User: An arginine on a strand stands out in a largely hydrophobic site on the bacterial chemotaxis protein CheW. How does this 74-residue minibinder sit there?

Target: MKSQSNHSLESQNSSLPFILFELAGTTYALHSQTVQQMEMVQQITPVPNSPTFVEGVVFSRGQVIPAINLRVRFGWEKVPYDVRTRLIVINVNNRTVGLIADSAREFISISSDTILPPPEAISGLSGKYLAGIAMLGERLILILNAEEIINLVTDTSVVSLANNLFAPQTTSEQNPPLHTS

Starting binder: QSVDELLEEILDILEEIEEIGPDAMDKEIMFEIFAERLVRAEREQTEESKEILRQILQFLRKLRPRVEEMVRAQ

A model of the two together, with the target as the first chain:
């Protein structure tokens, strides 16, 4: 009924829906457009020698989905899963991962005008993953940078070095180094 | 079997799995899961590194038929 002009009068992102979820009593948010689905945690197939925050993979809806333990990713201890535990499956830049959270809730709209940059005091590993903060009533909401979360390696230089192991040598290697004088 | 031979086998099977089901499993994601271990193994060239690579390879060999089944069921 009244679903019109106010959105077009402001910026295109002036009010966006978010998925809210909980970790250790703190409320986090993801842009709803990055979330494919939320489901109860299924059986996770462990992956050997993965980063500690990767619990393994889940096979769901025809996909192999890495399951990221967000508590561990943020530097907290694991807790046992329970009936409220959710796998939040996100897709960003055609990459799909699952985020394990203590609980998840429905959409809530947050005005982009009320989103503040993360304070510098939230530093370290978890601060890297924040895109902003907002208030839901009196409750602080930490908005995640999904692109940073989906990076499974904590150091981009490691990704660069590892890509050299995969580097195709057919197009870039025209200089034989054997002629030294 | 050397570290370099194990690395080559891992890279080959990752490529094979991606070709079977790029929509089911993205090689880049699986590579990123193992990337630090692959780089460390290539650098260190130890018996411990070989064992790590063997575990990764065994996992990927078990993953391949799961991906084949998922693609076939679509």
């Amino acid at each position: 009924m009244k679903s019109q002009s106010n959105h077009s009068l402001e910026s295109q992102n002036s009010s966006l829906p978010f998925i809210l979820f909980e970790l250790a009593g703190t409320t986090y948010a993801l842009h709803s457009q990055t979330v494919q689905q939320m489901e109860m945690v299924q059986q996770i197939t462990p992956v050997p020698n993965s980063p500690t925050f990767v619990e393994g993979v889940v096979f769901s809806r025809g996909q192999v989905i890495p399951a990221i333990n967000l508590r561990v990713r943020f530097g907290w201890e694991k807790v046992p899963y329970d009936v409220r535990t959710r796998l939040i499956v996100i897709n960003v830049n055609n990459r799909t991962v699952g985020l394990i959270a203590d609980s998840a809730r429905e959409f809530i709209s947050i005005s982009s005008d009320t989103i503040l940059p993360p304070p510098e005091a939230i530093s370290g590993l978890s601060g890297k993953y924040l895109a902003g903060i907002a208030m839901l009533g009196e409750r602080l909401i930490l908005i995640l940078n999904a692109e940073e979360i989906i990076n499974l390696v904590t150091d981009t230089s490691v990704v660069s070095l590892a890509n050299n192991l995969f580097a195709p040598q057919t197009t870039s290697e025209q200089n034989p180094p054997l002629h030294t004088s | 079997q050397s570290v370099d031979e194990l690395l080559e086998e891992i890279l080959d099977i990752l490529e094979e799995i991606e070709e079977i089901g790029p929509d089911a499993m993205d090689k880049e994601i699986m590579f990123e899961i193992f990337a630090e271990r692959l780089v460390r193994a290539e650098r260190e060239q130890t018996e411990e590194s070989k064992e790590i690579l063997r575990q990764i390879l065994q996992f990927l060999r078990k993953l391949r038929p799961r991906v084949e089944e998922m693609v076939r069921a679509q």

Expert: The binder's second helix meets that arginine, Arg95, and the target helix bearing Phe166, while its third helix lies against target Asn49, Phe59 and Val64. All structures and outcomes here are computed, not measured. Each design is compared with the reference, the best design so far.

User: Asparagine in place of Glu42 would impair recognition. True?

Expert: Not true; predicted recognition improves, and this becomes the reference. On the second helix, Glu42 only grazes target Leu165, whereas asparagine rests against Leu165 and Phe166. Binder Leu7 and Leu38 also reach Phe166. Shedding a negative charge may suit this hydrophobic patch.

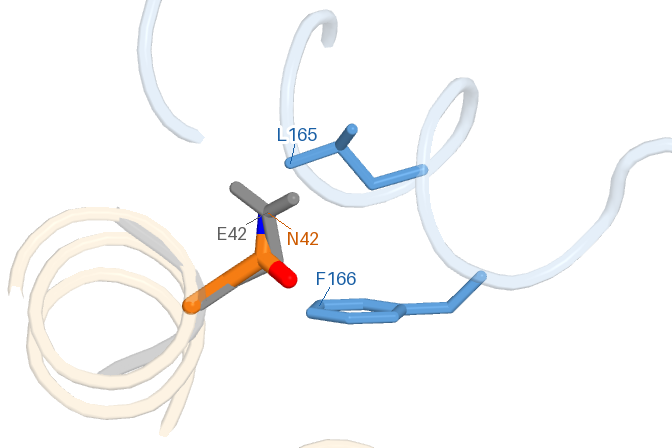
Asparagine (orange) in place of Glu42 (gray), with target Leu165 and Phe166 (blue). Throughout, dashed lines are the polar contacts of just the one model drawn; the text counts only contacts that most of the models share.

User: What is the expected outcome of valine in place of Glu32?

Expert: Probably greatly diminished binding. Glu32, on the second helix, forms a salt bridge with target Arg95 and touches Val153. Valine cannot pair with that charge, a plausible cause, though this design cannot be placed reliably.

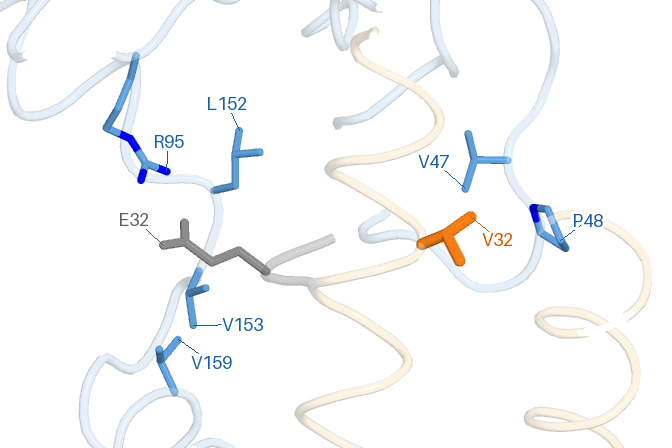
Valine in place of Glu32, overlaid on the reference pose, with target Arg95, Leu152 and Val153.

User: Is lysine in place of Phe31 bad news for binding?

Expert: Neither good nor bad, as modelled. Phe31 lies against target Ala162 and Phe166. Lysine still touches Phe166 and hydrogen-bonds to Asn163, perhaps offsetting the lost ring, while binder Leu7 leaves Phe166. The reference stands.

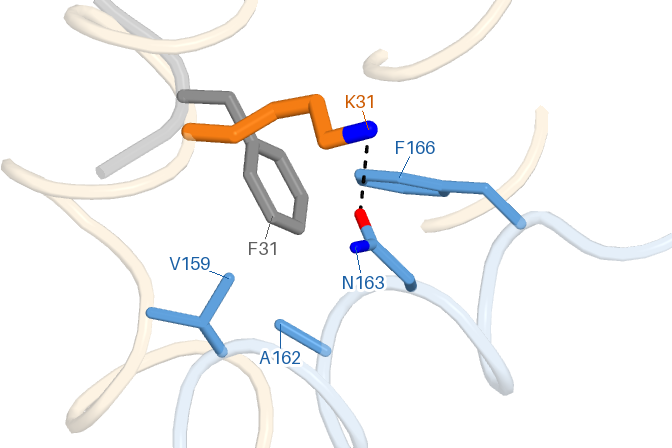
Lysine in place of Phe31, with target Ala162, Asn163 and Phe166.

User: Would tryptophan in place of Glu32, with serine in place of Met70, leave binding unaffected?

Expert: No, predicted binding drops sharply, and no dependable pose emerges. Tryptophan cannot form the bridge to target Arg95, and serine is much shorter than the third-helix methionine covering target Phe59, Gly62 and Gln63. Either could contribute.

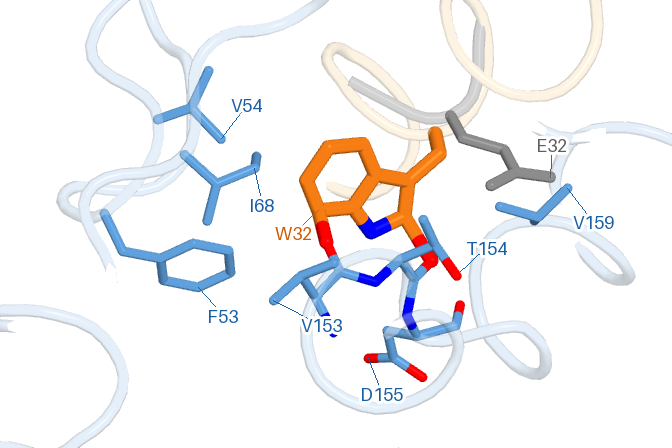
Tryptophan in place of Glu32, with target Val153, Thr154 and Asp155.

User: Should tryptophan in place of Phe31, with alanine in place of Glu32, go into affinity maturation?

Expert: No; the pair is predicted to undermine binding severely. Tryptophan keeps the old ring's contacts and hydrogen-bonds to target Asn163. Alanine trades target Arg95 and Val153 for Thr154, and binder Ile33 loses target Leu152. Binder Glu28 now bridges to Arg95, apparently without making up the loss.

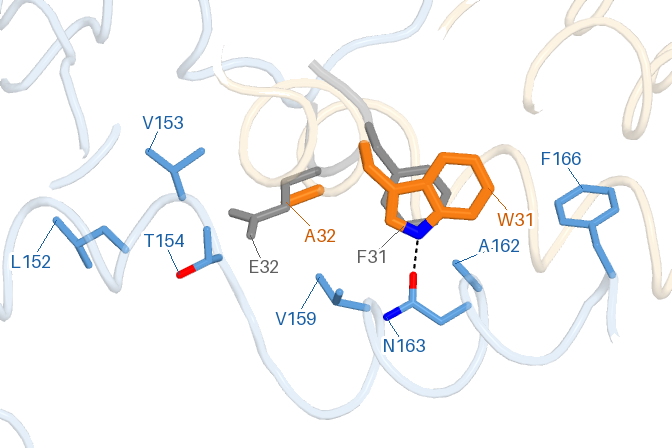
Tryptophan in place of Phe31 and alanine in place of Glu32, with target Thr154, Asn163 and Phe166.

User: Alanine in place of Ile33, with glutamine in place of Ile52, would impair recognition. True?

Expert: True, predicted recognition is badly impaired. In the reference, Ile33 nestles against target Ser50 and Leu152, and third-helix Ile52 against Asn49. Lost hydrophobic bulk may be responsible, but the new pose is uncertain and neither mutation is tried alone.

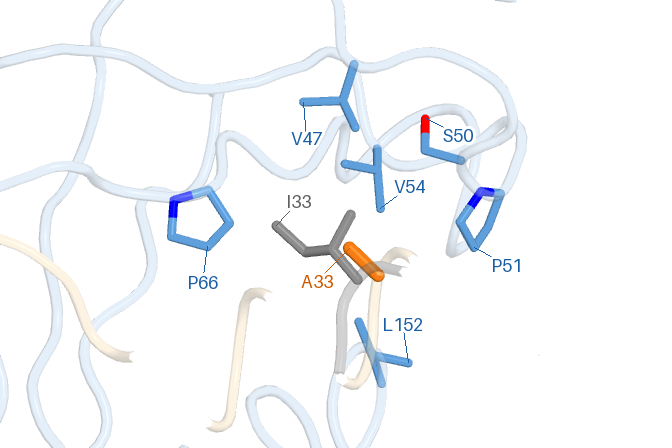
Alanine in place of Ile33, with target Ser50, Pro66 and Leu152.

User: What is expected from tryptophan in place of both Leu63 and Arg66?

Expert: Probably much weaker binding. Both third-helix residues originally touch target Phe59, with Leu63 also reaching Val64. The tryptophans instead meet Val57 and Val64. Binder Gln74 picks up target Phe59, while Met70 loses target Gly62 and Gln63. The rings may be too bulky together.

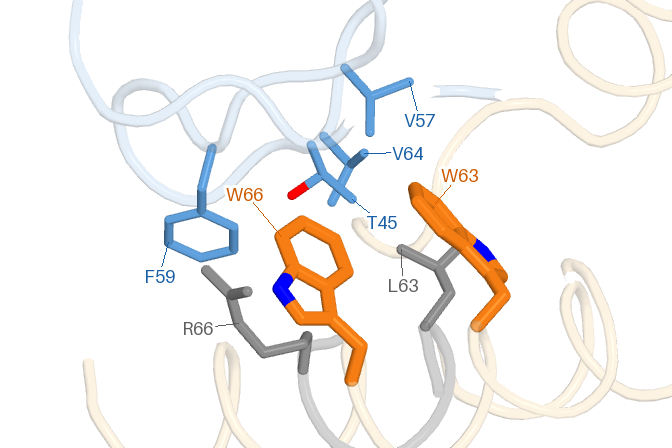
Tryptophan in place of Leu63 and Arg66, with target Val57, Phe59 and Val64.

User: Is leucine in place of Met25 bad news?

Expert: Yes, very bad news for predicted binding. Either side chain in this loop touches target Val64, but the binder shifts: its Ile29, Glu32 and Ile33 lose target Pro66, Val153 and Leu152, respectively. Flexible methionine may allow a fit that branched leucine disturbs.

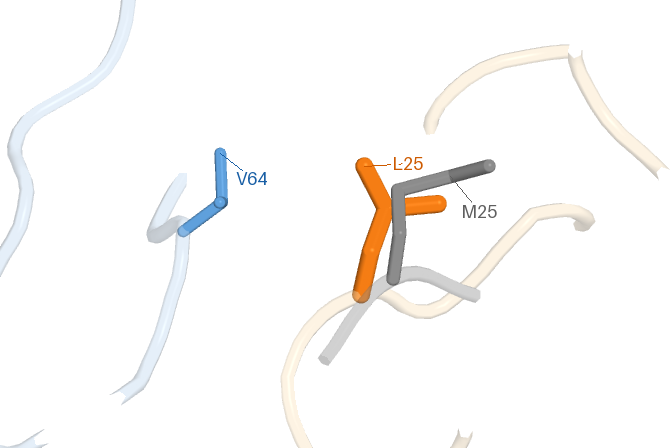
Leucine in place of Met25, with target Val64.

User: Would aspartate in place of Glu32, with lysine in place of Asn42, leave binding unaffected?

Expert: No, predicted binding rises, and both mutations enter the reference. The shorter acid retains the bridge to target Arg95 and the contact with Val153. Lysine keeps target Leu165 but gives up Phe166. These contacts don't explain the gain, and neither mutation can take sole credit.

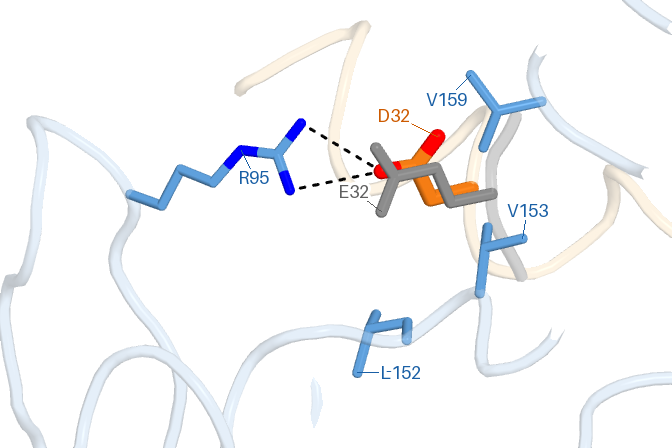
Aspartate in place of Glu32, with target Arg95 and Val153.

User: Should asparagine in place of Phe31 go into affinity maturation?

Expert: Optional; modelled binding seems unaffected, so Phe31 stays. Asparagine keeps target Phe166 but loses Ala162, and binder Leu38 takes over from Lys42 against target Leu165. An aromatic ring appears dispensable here.

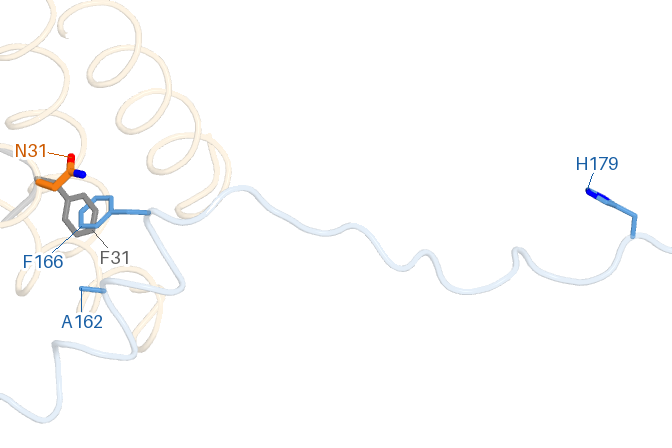
Asparagine in place of Phe31, with target Ala162 and Phe166.

User: Tryptophan in place of Leu11 would impair recognition. True?

Expert: Not true; predicted recognition stays steady, and Leu11 remains. Both side chains reach from the first helix to target Phe166, so the larger one seems to fit without finding new partners.

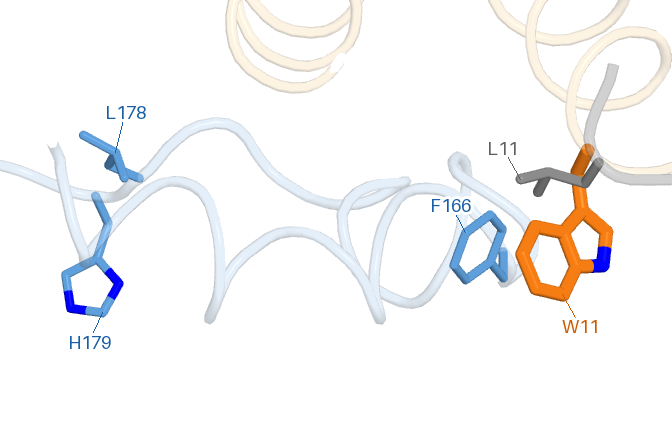
Tryptophan in place of Leu11, with target Phe166, Leu178 and His179.

User: What is the expected outcome of glutamine in place of Lys42?

Expert: Probably diminished binding, so lysine stays. Both lean on target Leu165, leaving the difference unexplained by contacts. A preference for more positive charge would fit this and asparagine's advantage over glutamate, but that is an inference.

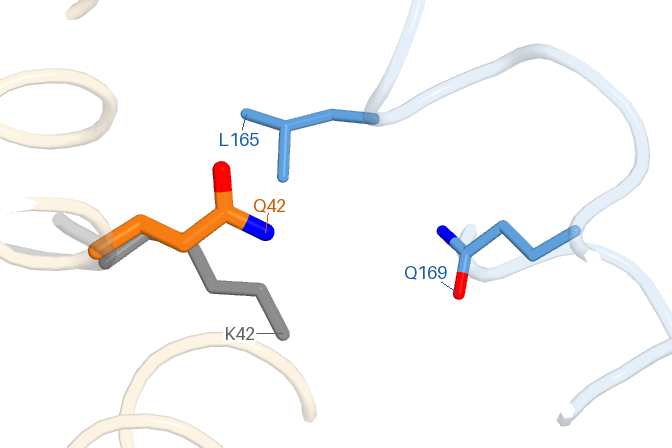
Glutamine in place of Lys42, with target Leu165 and Gln169.

User: Is phenylalanine in place of Met30 bad news?

Expert: No, neither good nor bad in the prediction. This second-helix methionine only brushes target Val57 and Val64. Phenylalanine settles against both, a reasonable hydrophobic match, yet brings no evident benefit and is not kept.

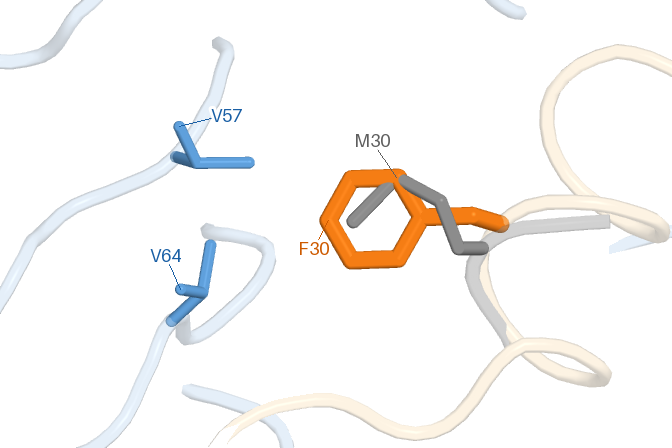
Phenylalanine in place of Met30, with target Val57 and Val64.

User: Is it true that aspartate in place of Glu28 leaves binding unaffected?

Expert: Yes, predicted binding is essentially unaffected. In the current reference, second-helix Glu28 forms a salt bridge with target Arg95, which the shorter aspartate scarcely reaches. That bridge seems expendable with Asp32 present. The reference keeps Glu28.

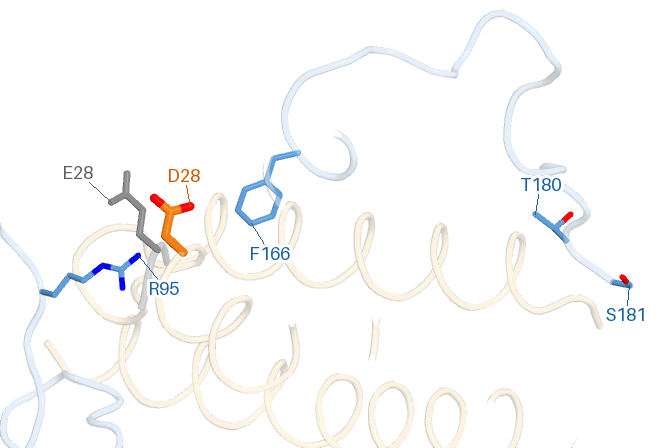
Aspartate in place of Glu28, with target Arg95 and Phe166.

User: Should phenylalanine in place of Leu7, with tyrosine in place of Leu63, go into affinity maturation?

Expert: No; together they are expected to undermine binding heavily. First-helix position 7 switches from target Phe166 to Leu165, while tyrosine keeps target Phe59 and Val64. Binder Lys27 and Glu28 gain target Phe166, and Phe31 gains Leu165, but binder Leu11, Met25 and Ile33 lose target Phe166, Val64 and Leu152, respectively. Either larger ring might drive this rearrangement.

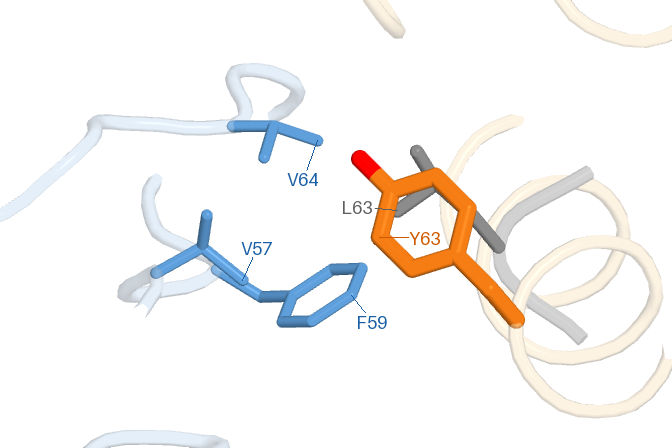
Tyrosine in place of Leu63, with target Val57, Phe59 and Val64.

User: Which design is best overall?

Expert: The one with aspartate in place of Glu32 and lysine in place of the original Glu42. Its predicted binding is far better than the starting binder's, with a confidently modelled interface.

Final binder: QSVDELLEEILDILEEIEEIGPDAMDKEIMFDIFAERLVRAKREQTEESKEILRQILQFLRKLRPRVEEMVRAQ

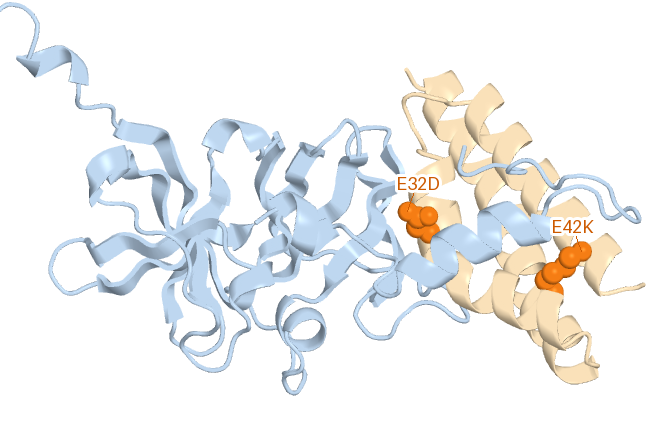
The final complex, with the target pale blue, the binder pale orange, and binder Asp32 and Lys42 as orange spheres.

User: What does this target want from a binder?

Expert: The predictions favor an acid at binder position 32 facing target Arg95, lysine at 42 beside target Leu165, and methionine at 25 against target Val64. They also favor keeping aliphatic Leu7, Ile33, Ile52 and Leu63, along with long-chained Arg66 and Met70, though that evidence comes only from paired mutations. Binder positions 11, 28, 30 and 31 tolerate the single replacements tried, without gain. They disfavor removing the acid at 32, putting leucine at 25, replacing both isoleucines with small or polar residues, and pairing a large aromatic at 63 with another at 7 or 66.